# A two-helix minibinder against AA11 polysaccharide monooxygenase A

The surface that the binder covered on AA11 family lytic polysaccharide monooxygenase A from Aspergillus fumigatus consisted mostly of loops. It mixed small polar and charged side chains with a few hydrophobic ones, and included the enzyme's N-terminal histidine.

Target sequence: HMEMSWPYPLRSRFDPQVPEEDIDYSMTSPLNSDGSNFPCKGYQTNTPWRATAQYTAGQTYNMTITGSATHGGGSCQLSLSYDNGKTFKVIQSMEGGCPLVSKYNFKIPGDVANGQALFAWTWYNLIGNRELYMNCADVVISGGTGTPSSFESAYPDLFVANVGNGCSTVEGRETVFANPGDQVIYGGTVTPSSPAFPICH

Starting binder: MTEQERLAARQEQAVGELIEVRRSPEGDSPEGLAEKARLNALIDELERQLHAVFKEDHRRERQ

In silico complex, binder last:
């Protein structure tokens, strides 16, 4: 059980500007296995927009992951949505060993779009129940050369499994994304030669 | 040690036990499957307790 602790997700207990009555203290829990709260626990639809981070395209930033059970690791992706969670495109993949470390650097690509976006962290746990962990943060991006359309055409779809969508990960096998994008960190037993798994259609 | 740290340590121990059952030759026996289910339920119960501690600690800090 882990949560993104920076950038601050929607309804995060780490965000000092979230009123007490609006805090979700269960952000370390996975999404529902039936997909009923995919994406973002639904919070992108019922939380007033407020950027928690400002990113300049082409620059490197960090994100942090906090919790008490890494489940032996697994695989993560960082993704952006410019349509409030209808479409997520991957900017970085951590294949294996995520989140055995609590901090990852990532580069915002130079050819992203500008304006309001969701920044999402997703995690497929290695050991335990077949789960998808997902937290989303409101961010604002500047200095990008692209548009939402060009970004969505150039970047791969977020991998989605374990949410009642006919795709499941396998306990004890690190997820290796078929379309991980250009920015990949390898950990655990995963190498650049590891075949994609699982394959979902 | 804080209550959060104590619950976190218990949860980490339960995850370690789950990994050991997973790796054992008996891990897929009826007994192994039952132990995995028990450990997953314990991890989930400890997480619910952690959420209550997060809320209590947060409210205390802001009051």

All structures and outcomes here were computed, and none was measured in a laboratory.

## The Glu171 loop and the edge near Pro16 of the target

The first candidate, with lysine in place of the binder's Arg22 and tryptophan in place of Arg62, was predicted to bind far less tightly than the start and was dropped. Arg22 had packed against the target's Glu171, forming a salt bridge and a backbone hydrogen bond, whereas lysine bonded to the target's Asn129. Arg62 had hydrogen-bonded to the target's backbone at Pro16 and Val18, but tryptophan only rested against Pro16. Either loss could have been responsible.

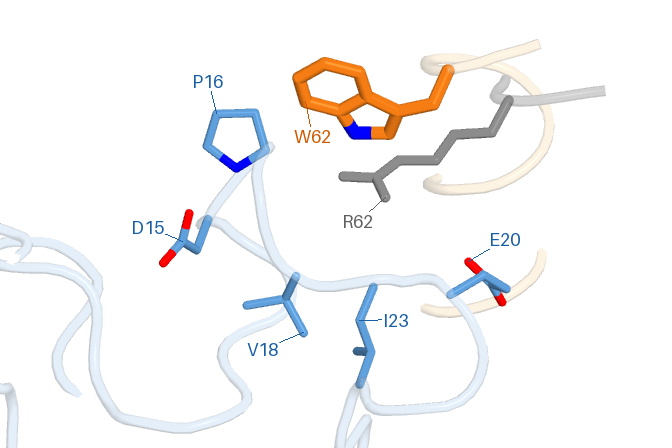
Tryptophan (orange) in place of Arg62 (gray), with the target's Pro16, Val18 and Glu20 among the residues in blue. Only one of the repeated predictions is pictured each time, with dashes for its possible hydrogen bonds; a bond that most other predictions lack is treated as absent in the text.

For valine in place of Leu18 and leucine in place of Arg22, the computed verdict on binding was favorable, and this became the best design so far. Valine kept the contact with the target's Ile127. Leu22 lay against both Ile127 and the target's Glu171, which now formed a salt bridge with the binder's Lys36. The gain may have come from adding hydrophobic contact while the glutamate kept a partner.

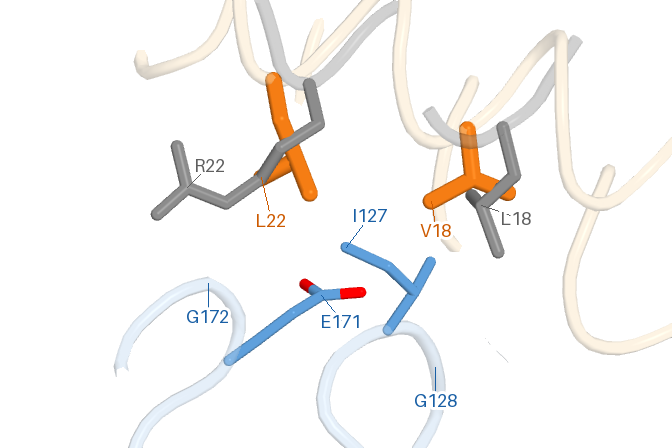
Leucine in place of Arg22 and valine in place of Leu18, near the target's Ile127 and Glu171.

## The second helix along the target's His1, Tyr25 and Glu20

Aspartate in place of Glu47 with glutamine in place of His51 gave a worse predicted binder, which was set aside. The shorter acid still reached the target's His1 and Thr28 but lost its hydrogen bond to Ser68. Glutamine kept the histidine's contacts and added bonds to the target's Ser26 and Ser29, while the binder's Arg62 lost its bond to the target's backbone. The new bonds apparently did not make up for the losses.

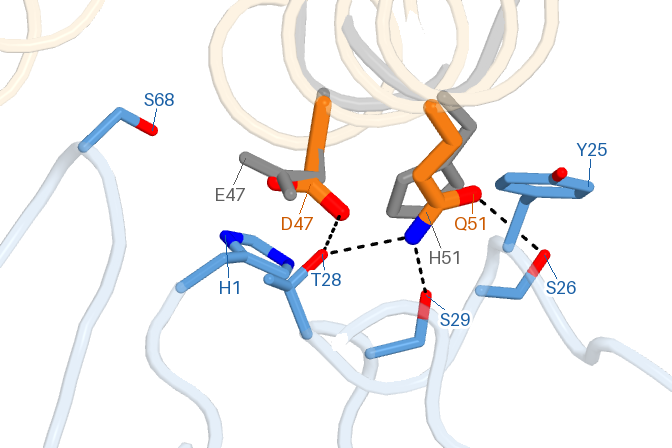
Glutamine in place of His51 and aspartate in place of Glu47, near the target's His1, Thr28, Ser29 and Ser68.

The candidate with phenylalanine in place of Glu47 and isoleucine in place of Lys55 was modelled as gripping far less tightly and was not kept. Glu47 had contacted the target's His1, Thr28 and Ser68, and Lys55 had leaned on its Tyr25. The altered binder could not be placed reliably, so its contacts were unknown. A bulky ring unable to hydrogen-bond plausibly suited that polar site poorly.

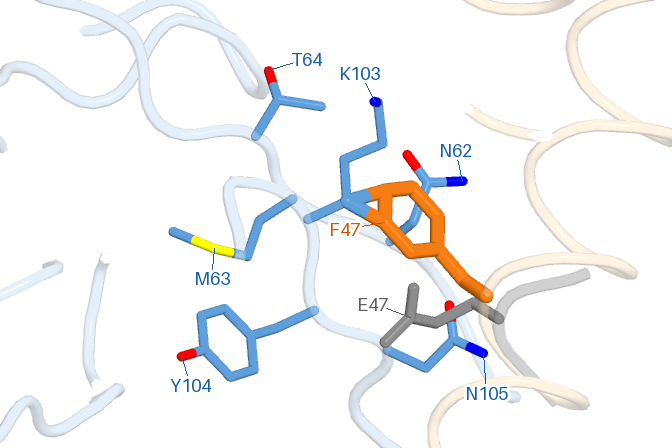
Phenylalanine in place of Glu47, with the old binder laid onto the new pose near the target's Asn62, Thr64 and Tyr104.

With glutamine in place of His51 and isoleucine in place of Phe54, the predicted outcome for binding was a slight improvement, and both were carried forward. Gln51 retained contact with the target's Tyr25, Ser26 and Thr28 and added a hydrogen bond to Ser29. Ile54 touched Tyr25 as well as the phenylalanine's partner, the target's Arg13. Contacts lost by the binder's Leu22 and His58 may have limited the gain. The result also pointed to Asp47 as the likelier liability in the earlier pairing with glutamine.

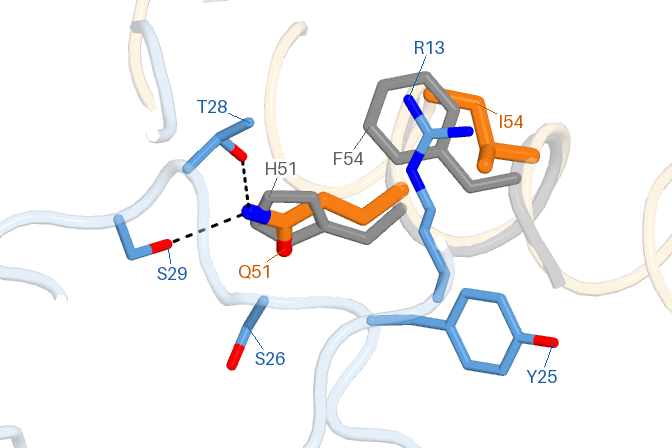
Glutamine in place of His51 and isoleucine in place of Phe54, near the target's Arg13, Tyr25 and Ser29.

Carrying valine in place of Lys55 and leucine in place of Arg62, the binder was expected to fall far short of the best design so far, and neither was retained. Valine still met the target's Tyr25. By this stage Arg62 had a salt bridge to the target's Glu20 and a bond to its Val18 backbone, and leucine merely lay against Glu20. As with tryptophan, losing arginine's polar contacts was a likely cost, although the binder's Lys36 also lost its salt bridge.

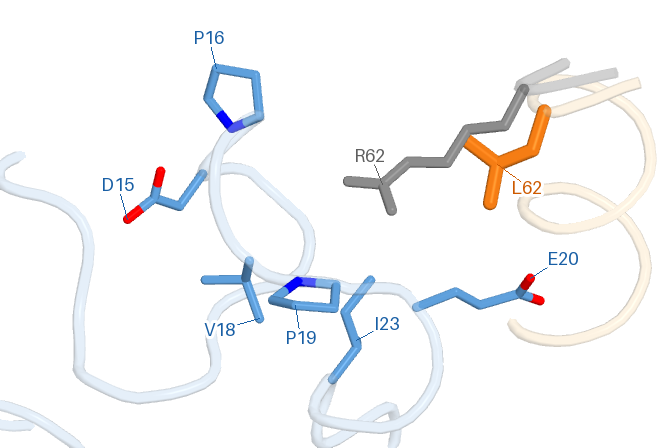
Leucine in place of Arg62, near the target's Pro16, Val18 and Glu20.

## Around the target's Ile127 and Arg13

Glutamate in place of Ile19 was predicted to leave the binder holding on more tightly, and it joined the best design so far. Both side chains packed against the target's Ile127, so the contacts did not explain the gain.

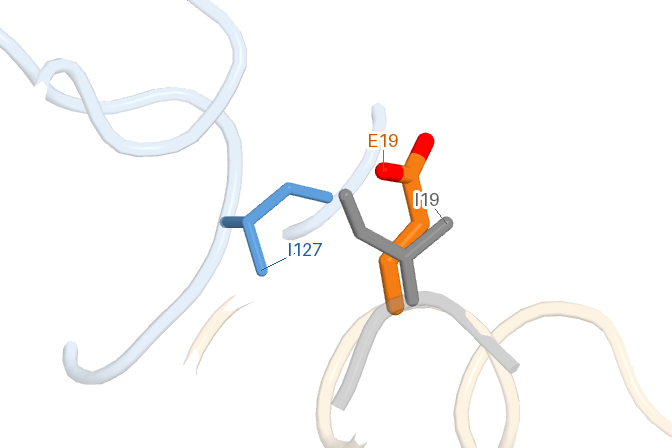
Glutamate in place of Ile19, beside the target's Ile127.

For arginine in place of Lys36 and tryptophan in place of Ile54, the computed verdict was neutral, and neither was adopted. Arginine preserved the salt bridge to the target's Glu171. Tryptophan stayed against the target's Arg13 and exchanged Tyr25 for Thr28, which suggested room for hydrophobic side chains of different sizes.

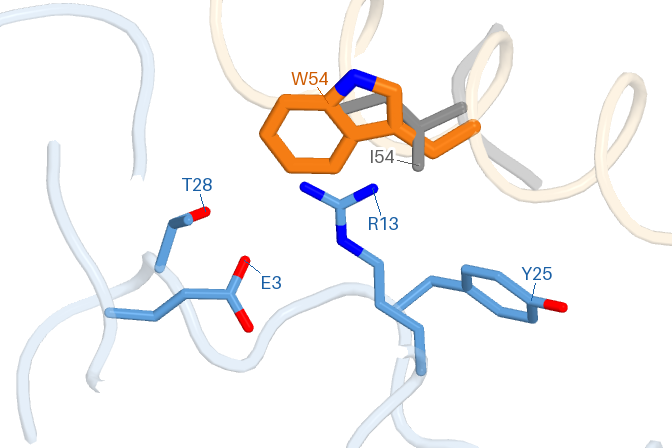
Tryptophan in place of Ile54, near the target's Arg13, Tyr25 and Thr28.

Leucine in place of the binder's Val18 with arginine in place of Leu33 was predicted to be a neutral change and was not carried forward. Leucine met the target's Ile127 just as valine had, and position 33 made no consistent contact either way. This hinted that Leu22 had mattered more than valine when those two arrived together.

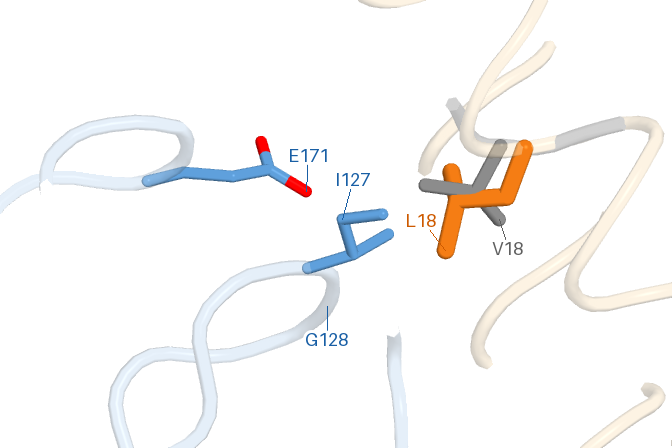
Leucine in place of the binder's Val18, near the target's Ile127, Gly128 and Glu171.

## The rim of the interface

The candidate with alanine in place of Glu31 and glycine in place of Glu61 was modelled as gripping about as tightly, so the best design so far stood. Neither position engaged the target steadily before or after, which probably explained the indifference.

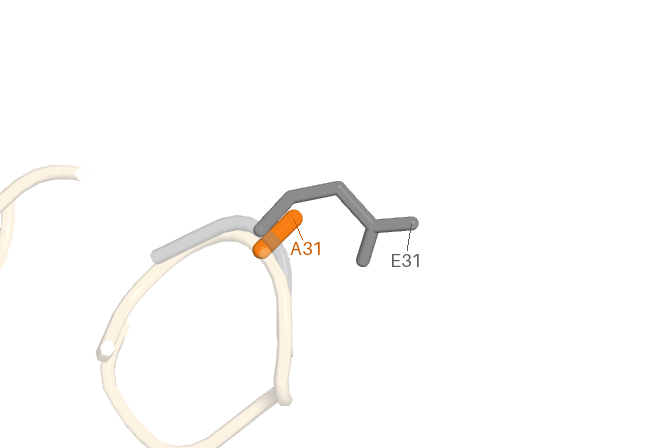
Alanine in place of Glu31, with no target residue close enough to be drawn.

Serine in place of Ala8 brought essentially no change in predicted binding and was left out. Both small side chains only grazed the target's Ser68, and the added hydroxyl formed no bond with it.

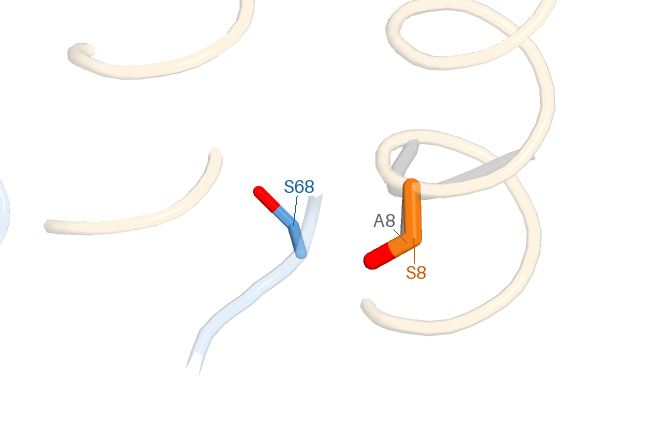
Serine in place of Ala8, beside the target's Ser68.

With threonine in place of Arg23, the binder was expected to roughly match the best design so far, and arginine stayed. It had only brushed the target's Ile127, so threonine's lack of any lasting contact seemingly cost little.

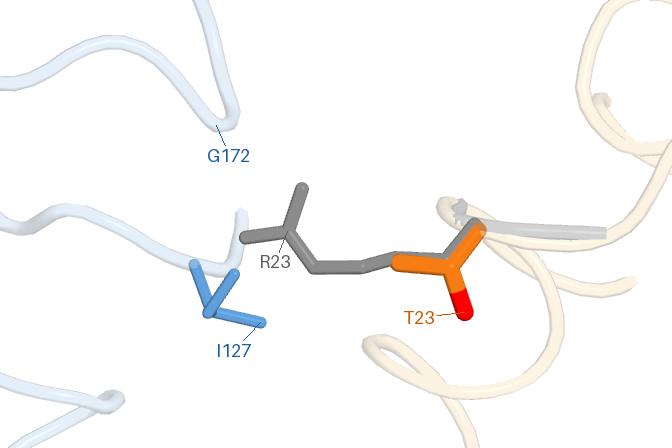
Threonine in place of Arg23, near the target's Ile127 and Gly172.

## The polar patch around the target's Thr28

Histidine in place of the binder's Val18 and serine in place of Gln51 were together predicted to loosen binding and were discarded. Histidine kept contact with the target's Ile127 and hydrogen-bonded to its Glu171, which lost the salt bridge with the binder's Lys36. Serine bonded only to the target's Tyr25 backbone, giving up glutamine's packing and its bonds to Thr28 and Ser29. Serine was perhaps too short, though the two substitutions were not separated.

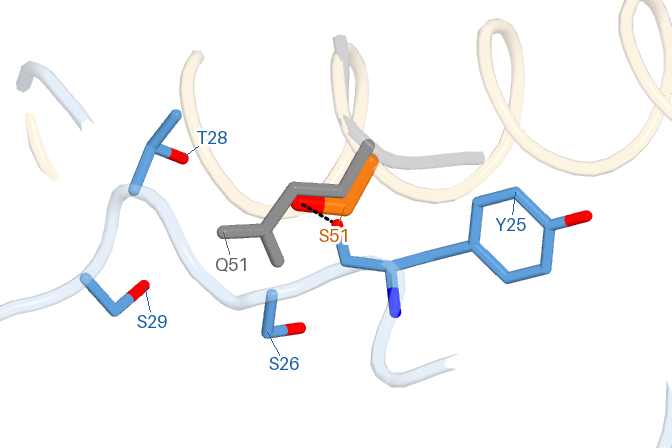
Serine in place of Gln51, near the target's Tyr25, Ser26, Thr28 and Ser29.

For tyrosine in place of Glu47 and glutamine in place of Leu50, the computed verdict was strongly unfavorable, and the pair was rejected. Tyrosine kept the target's His1 and Thr28 as partners but bonded to Ser29 instead of Ser68. Gln50 took up a bond to Ser68, which leucine had scarcely reached, and the binder's Lys36 again lost its salt bridge. Given the aspartate and phenylalanine candidates, removing Glu47 was the likeliest cause.

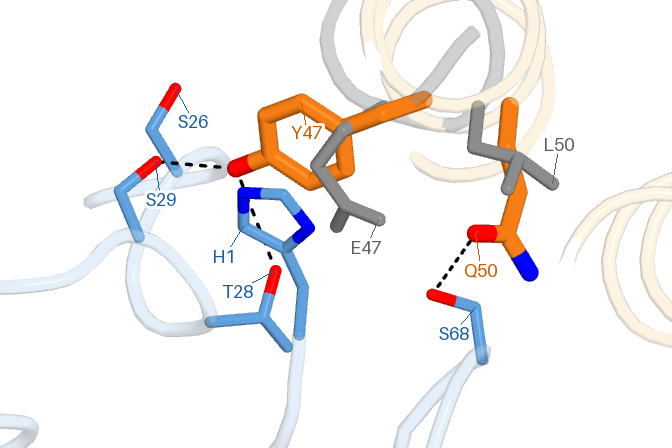
Tyrosine in place of Glu47 and glutamine in place of Leu50, near the target's His1, Thr28, Ser29 and Ser68.

## The whole interface

The best design overall carried Val18, Glu19, Leu22, Gln51 and Ile54. It was predicted to bind far better than the start, with a confidently modelled interface.

Final binder: MTEQERLAARQEQAVGEVEEVLRSPEGDSPEGLAEKARLNALIDELERQLQAVIKEDHRRERQ

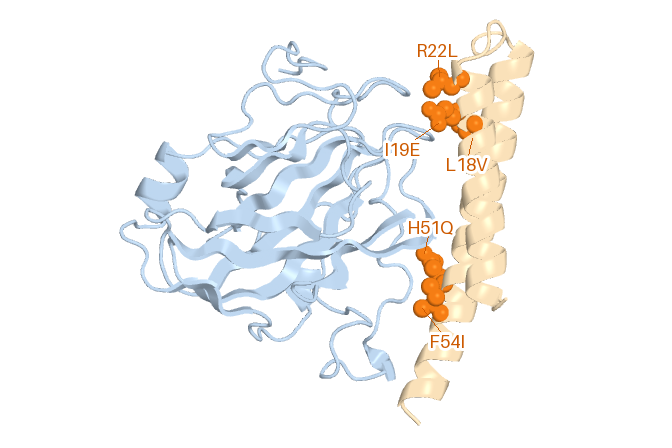
The final complex, with the target in pale blue, the binder in pale orange and the side chains that differ from the start as orange spheres.

On the binder's second helix, the predictions favored polar side chains with enough reach: glutamate at 47 for the target's His1, Thr28 and Ser68, glutamine at 51 for its loop from Tyr25 to Ser29, and arginine at 62 for its Glu20 and nearby backbone. A hydrophobic residue at 54 covered the target's Arg13, while the binder's Lys55 and His58 lay against the target's Tyr25.

Around the target's Ile127 and Glu171, they favored a binder with valine or leucine at 18, glutamate at 19, leucine at 22 and a positive charge at 36. Of the favored substitutions, only Glu19 was tested alone, and changes at the rim made little difference. Although each came from a paired substitution, the choices to avoid were a shorter or aromatic residue at 47, serine at 51 alongside histidine at 18, and a hydrophobic replacement for Arg62.